A methionine at the start of a helix lies at the heart of this binding site, with an arginine-bearing helix to one side and a glutamate and a short loop to the other. It belongs to the target, a DNA-binding transcriptional regulator of the MarR family, which is paired here with a three-helix minibinder of 66 residues. All structures and effects described come from computational prediction, and none has been confirmed by experiment.

The target sequence is: MPSKTFQQSVLDLMQAVGLLLRRARNEGGTSELSMTESVVMSRLANDGPATTAALARAEGMKPQSMGTTVNSLEEMGIVKRKPHATDGRQMLIELTPKGVQLRKQNREAKQMWLSQAIAELDADERDTLFRAADIIRKLAGK

The starting binder is: MPMTAEEIRKYGRSSLKKALEEGSEAAEKALSRLYDLYMEAREAGDKEAVDVAEEWVYTFRAWKFQ

In silico complex, binder last:
Amino acid sequence: MPSKTFQQSVLDLMQAVGLLLRRARNEGGTSELSMTESVVMSRLANDGPATTAALARAEGMKPQSMGTTVNSLEEMGIVKRKPHATDGRQMLIELTPKGVQLRKQNREAKQMWLSQAIAELDADERDTLFRAADIIRKLAGK
Amino acid sequence: MPMTAEEIRKYGRSSLKKALEEGSEAAEKALSRLYDLYMEAREAGDKEAVDVAEEWVYTFRAWKFQ
Repeated sequence: MPSKTFQQSVLDLMQAVGLLLRRARNEGGTSELSMTESVVMSRLANDGPATTAALARAEGMKPQSMGTTVNSLEEMGIVKRKPHATDGRQMLIELTPKGVQLRKQNREAKQMWLSQAIAELDADERDTLFRAADIIRKLAGK
Repeated sequence: MPMTAEEIRKYGRSSLKKALEEGSEAAEKALSRLYDLYMEAREAGDKEAVDVAEEWVYTFRAWKFQ
């Protein structure tokens, strides 16, 4: 039976992951993009073209907020709208070549930052972190 | 009246605990609310509240899509 201290430690671990992911996003070039813009760009890169309604449902954002986000990305030239191949009433949101390139650059910047941040840890901290990665793979694999 | 950074921290912590106890529907409702809080804080120009809301959005996104 988990104690209150154990349950709090699990919550702390979950928050720590979130904090790390946000920091990595900031290091990946977020000065150009808001959080919602970054999230939408990444989803389009991973999942492919989608309607604004589908993006809103997938992210849990209100349609109006997603609409504002997509409009901003379009003004930046990061996304474009195109007619749905089989239902011309629907418009698909798609990354432009600029959007694809920016997403790639942001991923590379995040990876570089993380490598540098890990290299600055002392040896014991790096060893602990890499052993934690083995544990995390085990939890995800089972 | 937009929520302060501290109010958002309390909401995030209580909502994460609730999601662990009650499951994915509670997590989805919390994430949706956190996006609203982020947008409200941005509109108000409250940088600290924006930062806290972003932290919680990333936390819930990390565990919702596992």

Every replacement is made in the binder, and each round is built on and compared with the running best, initially the starting design.

Round 1 combines Y35H, R61I and F65Y, and the predicted loss is large. Beforehand, binder Tyr35 lies against target Met35, Thr36 and Met61 and hydrogen-bonds to target Glu59, which also forms a salt bridge with binder Arg61. Binder Phe65 has no stable partner. The variant cannot be placed reliably, so its contacts are unknown, but altering both partners of Glu59 is a plausible cause.

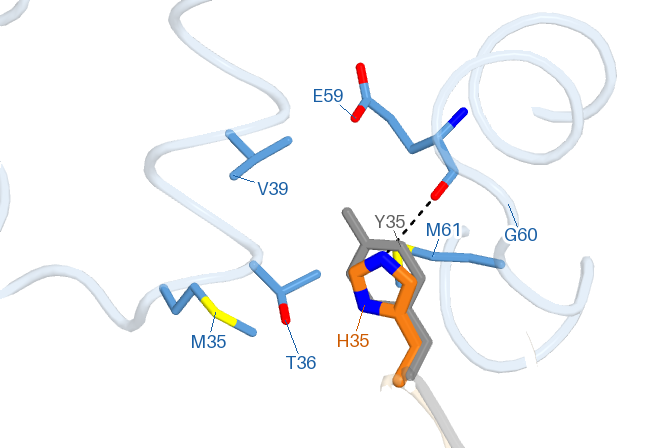
Y35H near target Met35, Thr36, Glu59 and Met61, with the old side chain gray, the new one orange and target residues blue. In every panel, a dashed line is a polar contact in that particular model; only those that persist from model to model count as bonds in the text.

In round 2, L16M, Y35H and Y58L make a poorer predicted binder. Binder Met16 preserves the contacts with target Leu11 and Met14, but His35 no longer reaches target Met35 or Thr36. In the third helix, Tyr58 spans target Gly18, Leu21, Arg22, Arg25 and Met35, whereas leucine retains only Arg22 and Met35. Thinner packing around that methionine may explain the result.

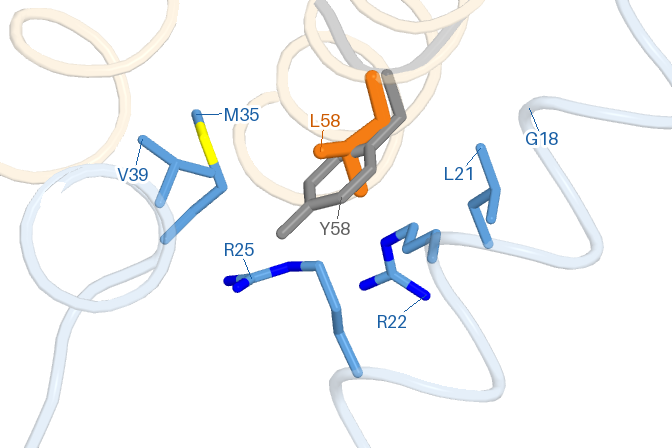
Y58L beside target Leu21, Arg22, Arg25 and Met35.

Y38H and T59V, in round 3, are predicted to diminish binding. Binder Val59 settles against target Gln15 and Gly18, which threonine only grazes. His38, however, gives up the tyrosine's contact with target Thr36 and its hydrogen bond to the Met35 backbone, perhaps because the smaller, more polar ring covers this surface less well.

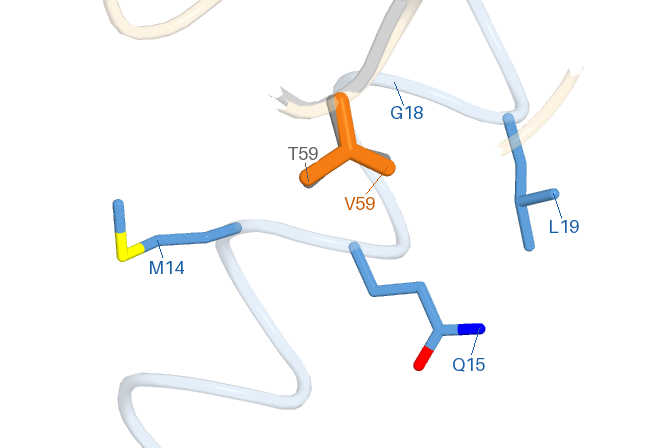
T59V facing target Met14, Gln15, Gly18 and Leu19.

Round 4 introduces Y38F, Y58S and F65W, with a negative predicted effect. Binder Phe38 keeps the packing but lacks the hydrogen-bonding hydroxyl, and Trp65 finds no lasting partner. Ser58 still bonds to target Arg25 while leaving Leu21 and Met35, suggesting that this polar link cannot substitute for nonpolar bulk.

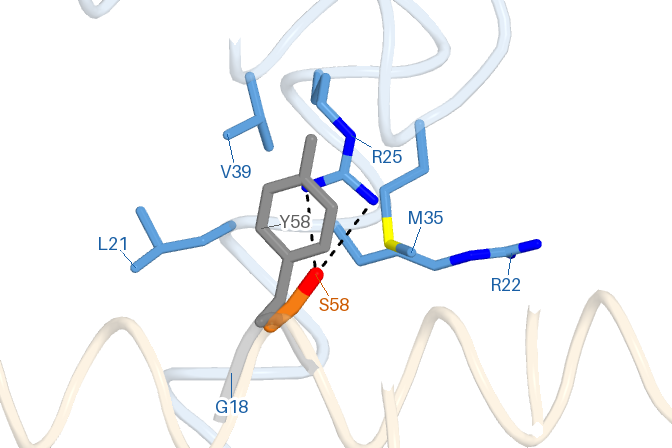
Y58S among target Gly18, Leu21, Arg22, Arg25 and Met35.

D36T, R61A and K64I are predicted to be severely damaging in round 5. Binder Lys64 only brushes target Ala58, but Asp36 and Arg61 form salt bridges with target Lys62 and Glu59, respectively. No dependable binding arrangement emerges, possibly because neutral side chains can sustain neither pairing.

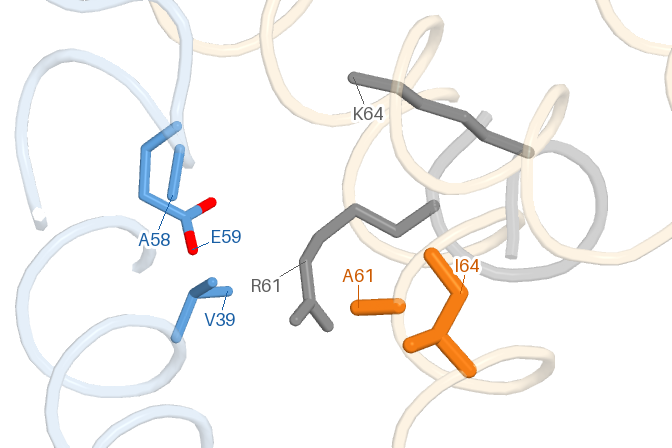
R61A and K64I near target Val39, Ala58 and Glu59.

Round 6, with R61N and W63I, gives a predicted loss. Short, uncharged Asn61 holds neither target Val39 nor Glu59, and binder Tyr35 also lets go of Glu59. In the binder's tail, Ile63 keeps target Met14 but loses the tryptophan's backbone hydrogen bond to it, along with the contact with Val17. Either site could be responsible.

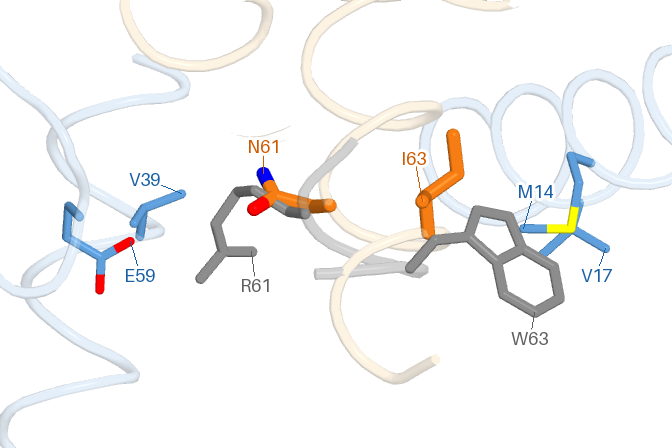
W63I and R61N with target Met14, Val17, Val39 and Glu59.

Round 7 brings K17Q, M39F and Y58M, which are predicted to boost binding, and all are carried forward. Binder Gln17 rests on target Leu11 as lysine did. Where binder Met39 touches only target Ser65, the phenylalanine ring also reaches Thr36 and Met61. Flexible Met58 loses the bond to target Arg25 but holds Leu21, Arg22 and Met35; both leucine and serine missed Leu21. Binder Arg13 also engages target Gln8, Leu11 and Asp12. Fuller nonpolar packing may contribute, though no single replacement can be credited.

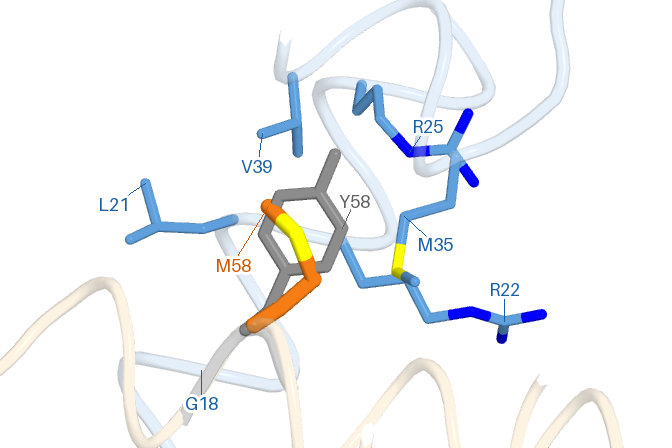
Y58M beside target Leu21, Arg22, Arg25 and Met35.

Y35F and R61K yield a poorer predicted binder in round 8. Binder Lys61 retains the contact with target Val39 and the salt bridge to Glu59. Phe35 still packs but cannot hydrogen-bond to Glu59, and binder Ser32 loses its bond to the target Gly60 backbone. This polar network seems sensitive even to conservative changes.

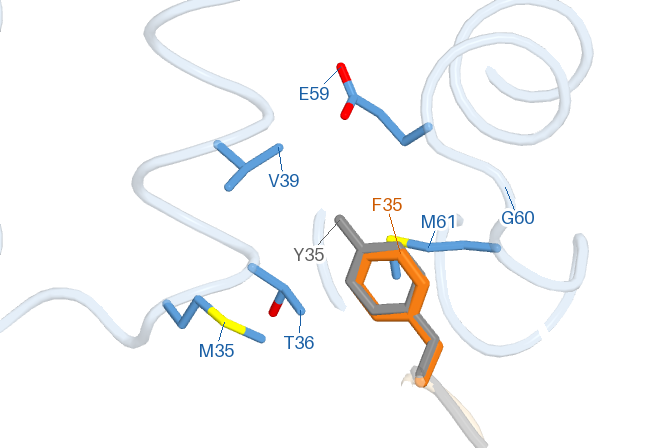
Y35F among target Met35, Thr36, Glu59, Gly60 and Met61.

In round 9, L31K and W63F produce a predicted gain and join the running best. Leu31, in the binder's second helix, scarcely meets target Glu59, whereas lysine adds both a salt bridge and a bond to its backbone. Binder Phe63 forfeits the tryptophan's hydrogen bond but, unlike isoleucine, covers both target Met14 and Val17. The new charge pairing is a likely, though not isolated, contributor.

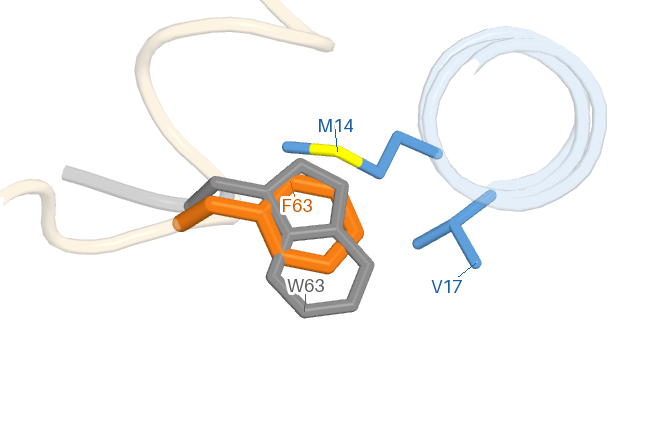
W63F against target Met14 and Val17.

S32H, D51N and E55V are predicted to be tolerated in round 10, leaving the running best in place. Binder His32 trades a backbone hydrogen bond for packing on target Gly60 and Lys62. Asn51 replaces a salt bridge to target Arg22 with a hydrogen bond, and Val55 touches target Leu19 and Arg22 as glutamate did. These exchanges appear to balance.

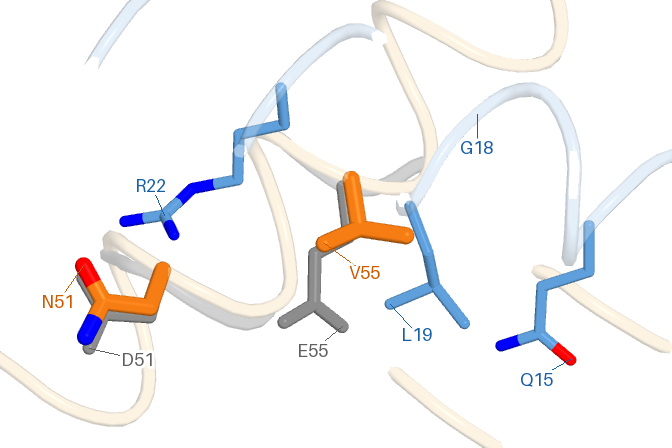
E55V and D51N near target Leu19 and Arg22.

Round 11 tries D36E, V50I and E55V, with essentially no predicted change, and none is kept. The longer binder Glu36 still pairs with target Lys62, position 50 stays clear of the target, and Val55 again preserves the packing.

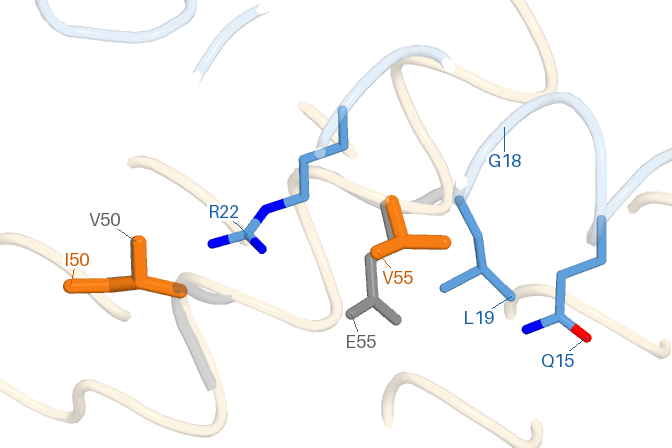
E55V and V50I, shown with target Gln15, Leu19 and Arg22.

The predicted effect of S32H, D36E and D51N in round 12 is negative. Binder His32 bonds to the target Gly60 backbone, Glu36 pairs with target Lys62, and Asn51 again exchanges its salt bridge for a hydrogen bond. Binder Lys31 also nears the like-charged target Arg43. Each replacement has appeared in a neutral round, and the contacts do not clearly explain this loss.

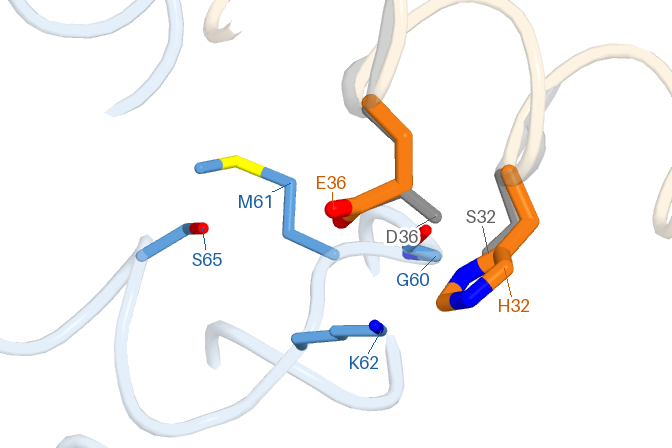
S32H and D36E beside target Gly60, Met61 and Lys62.

Round 13, comprising L20F, E55Q and F65Y, is predicted to diminish binding. Binder Gln55 and Tyr65 keep their predecessors' contacts. The bulkier Phe20 retains target Leu11 but leaves Met14 for Gln7 and Val10, while binder Arg13 releases target Gln8 and Leu11. The ring may unsettle the first helix's fit.

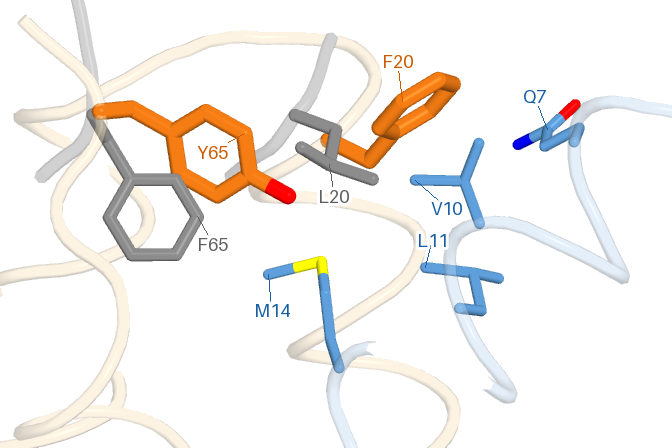
L20F and F65Y with target Gln7, Val10, Leu11 and Met14.

E28F, S32H and E55V leave predicted binding about level in round 14 and are not adopted. Binder Phe28 reaches target Gly60, where glutamate had no steady contact, and His32 adds packing on Gly60 and Lys62. Val55 now touches only target Leu19. Extra contact with this loop brings no evident net benefit.

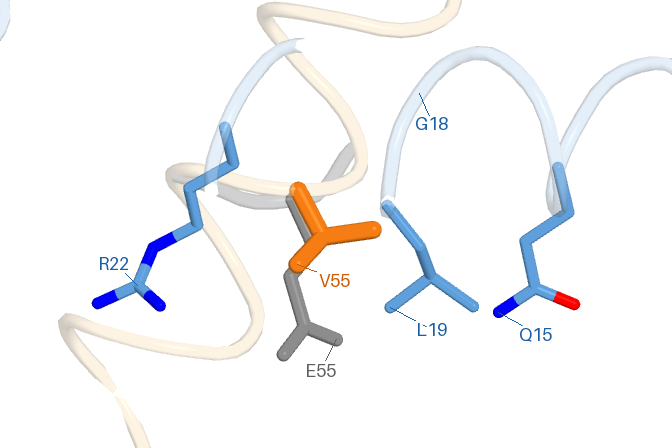
E55V facing target Gly18, Leu19 and Arg22.

In round 15, L37A and V52A are predicted to be tolerated, and the running best stands. Neither binder position steadily contacts the target before or after, which probably explains the indifference. Binder Lys31 again approaches target Arg43, so that proximity need not be costly.

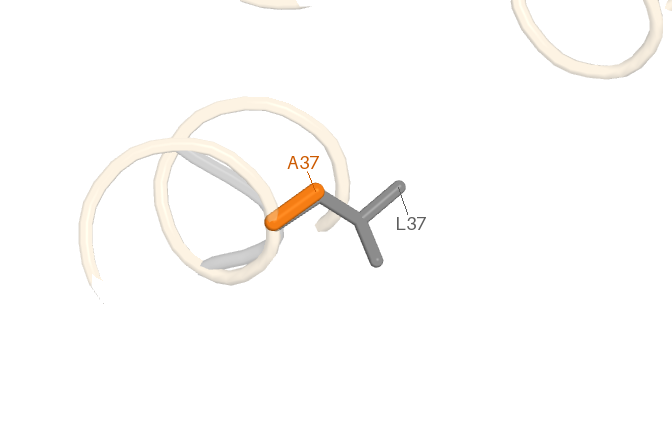
L37A, with no target residue close enough to be drawn.

Round 16 pairs L20V with E54Y and gives a large predicted loss. The shorter binder Val20 keeps target Met14 but loses Leu11, and binder Arg13 again leaves target Gln8 and Leu11. Tyr54 packs on target Arg22, Arg25 and Met35 and hydrogen-bonds to Arg25, yet cannot reproduce the glutamate's salt bridges to both arginines. Lost charge pairing and looser packing may both matter.

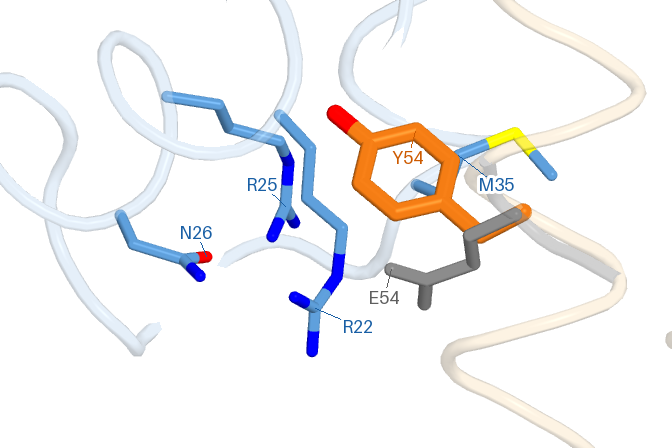
E54Y beside target Arg22, Arg25 and Met35.

The best design overall is that of round 9, carrying K17Q, L31K, M39F, Y58M and W63F. It is a far better predicted binder than the start, with a confidently modelled interface.

Its sequence is: MPMTAEEIRKYGRSSLQKALEEGSEAAEKAKSRLYDLYFEAREAGDKEAVDVAEEWVMTFRAFKFQ

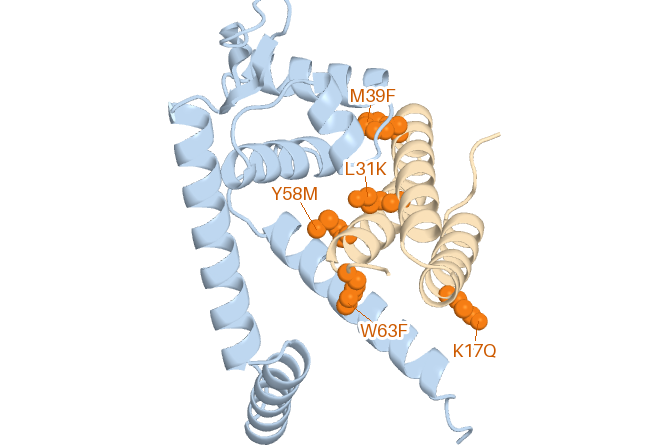
The final complex, with the target pale blue, the binder pale orange and side chains that differ from the start as orange spheres.

Although no round isolates a single replacement, the predictions favor nonpolar packing framed by complementary charges. Around target Met35, Thr36 and Met61, they favor binder Tyr35, Tyr38 and Phe39, with Met58 reaching across to target Leu21. Target Leu11, Met14 and Val17 suit binder Leu16, Leu20 and Phe63. Target Glu59 is best served by binder Lys31, Arg61 and the Tyr35 hydroxyl. Acidic side chains belong at binder position 54, facing target Arg22 and Arg25, and at position 36, facing target Lys62, while Arg13 pairs with target Asp12.

Binder positions 28, 37, 50, 52 and 55 appear more permissive, as do 32 and 51 in some combinations. The predictions argue against replacing binder Arg61 or Tyr35, removing the charge of Glu54, resizing Leu20, or placing a side chain at position 58 that cannot span target Leu21 and Met35.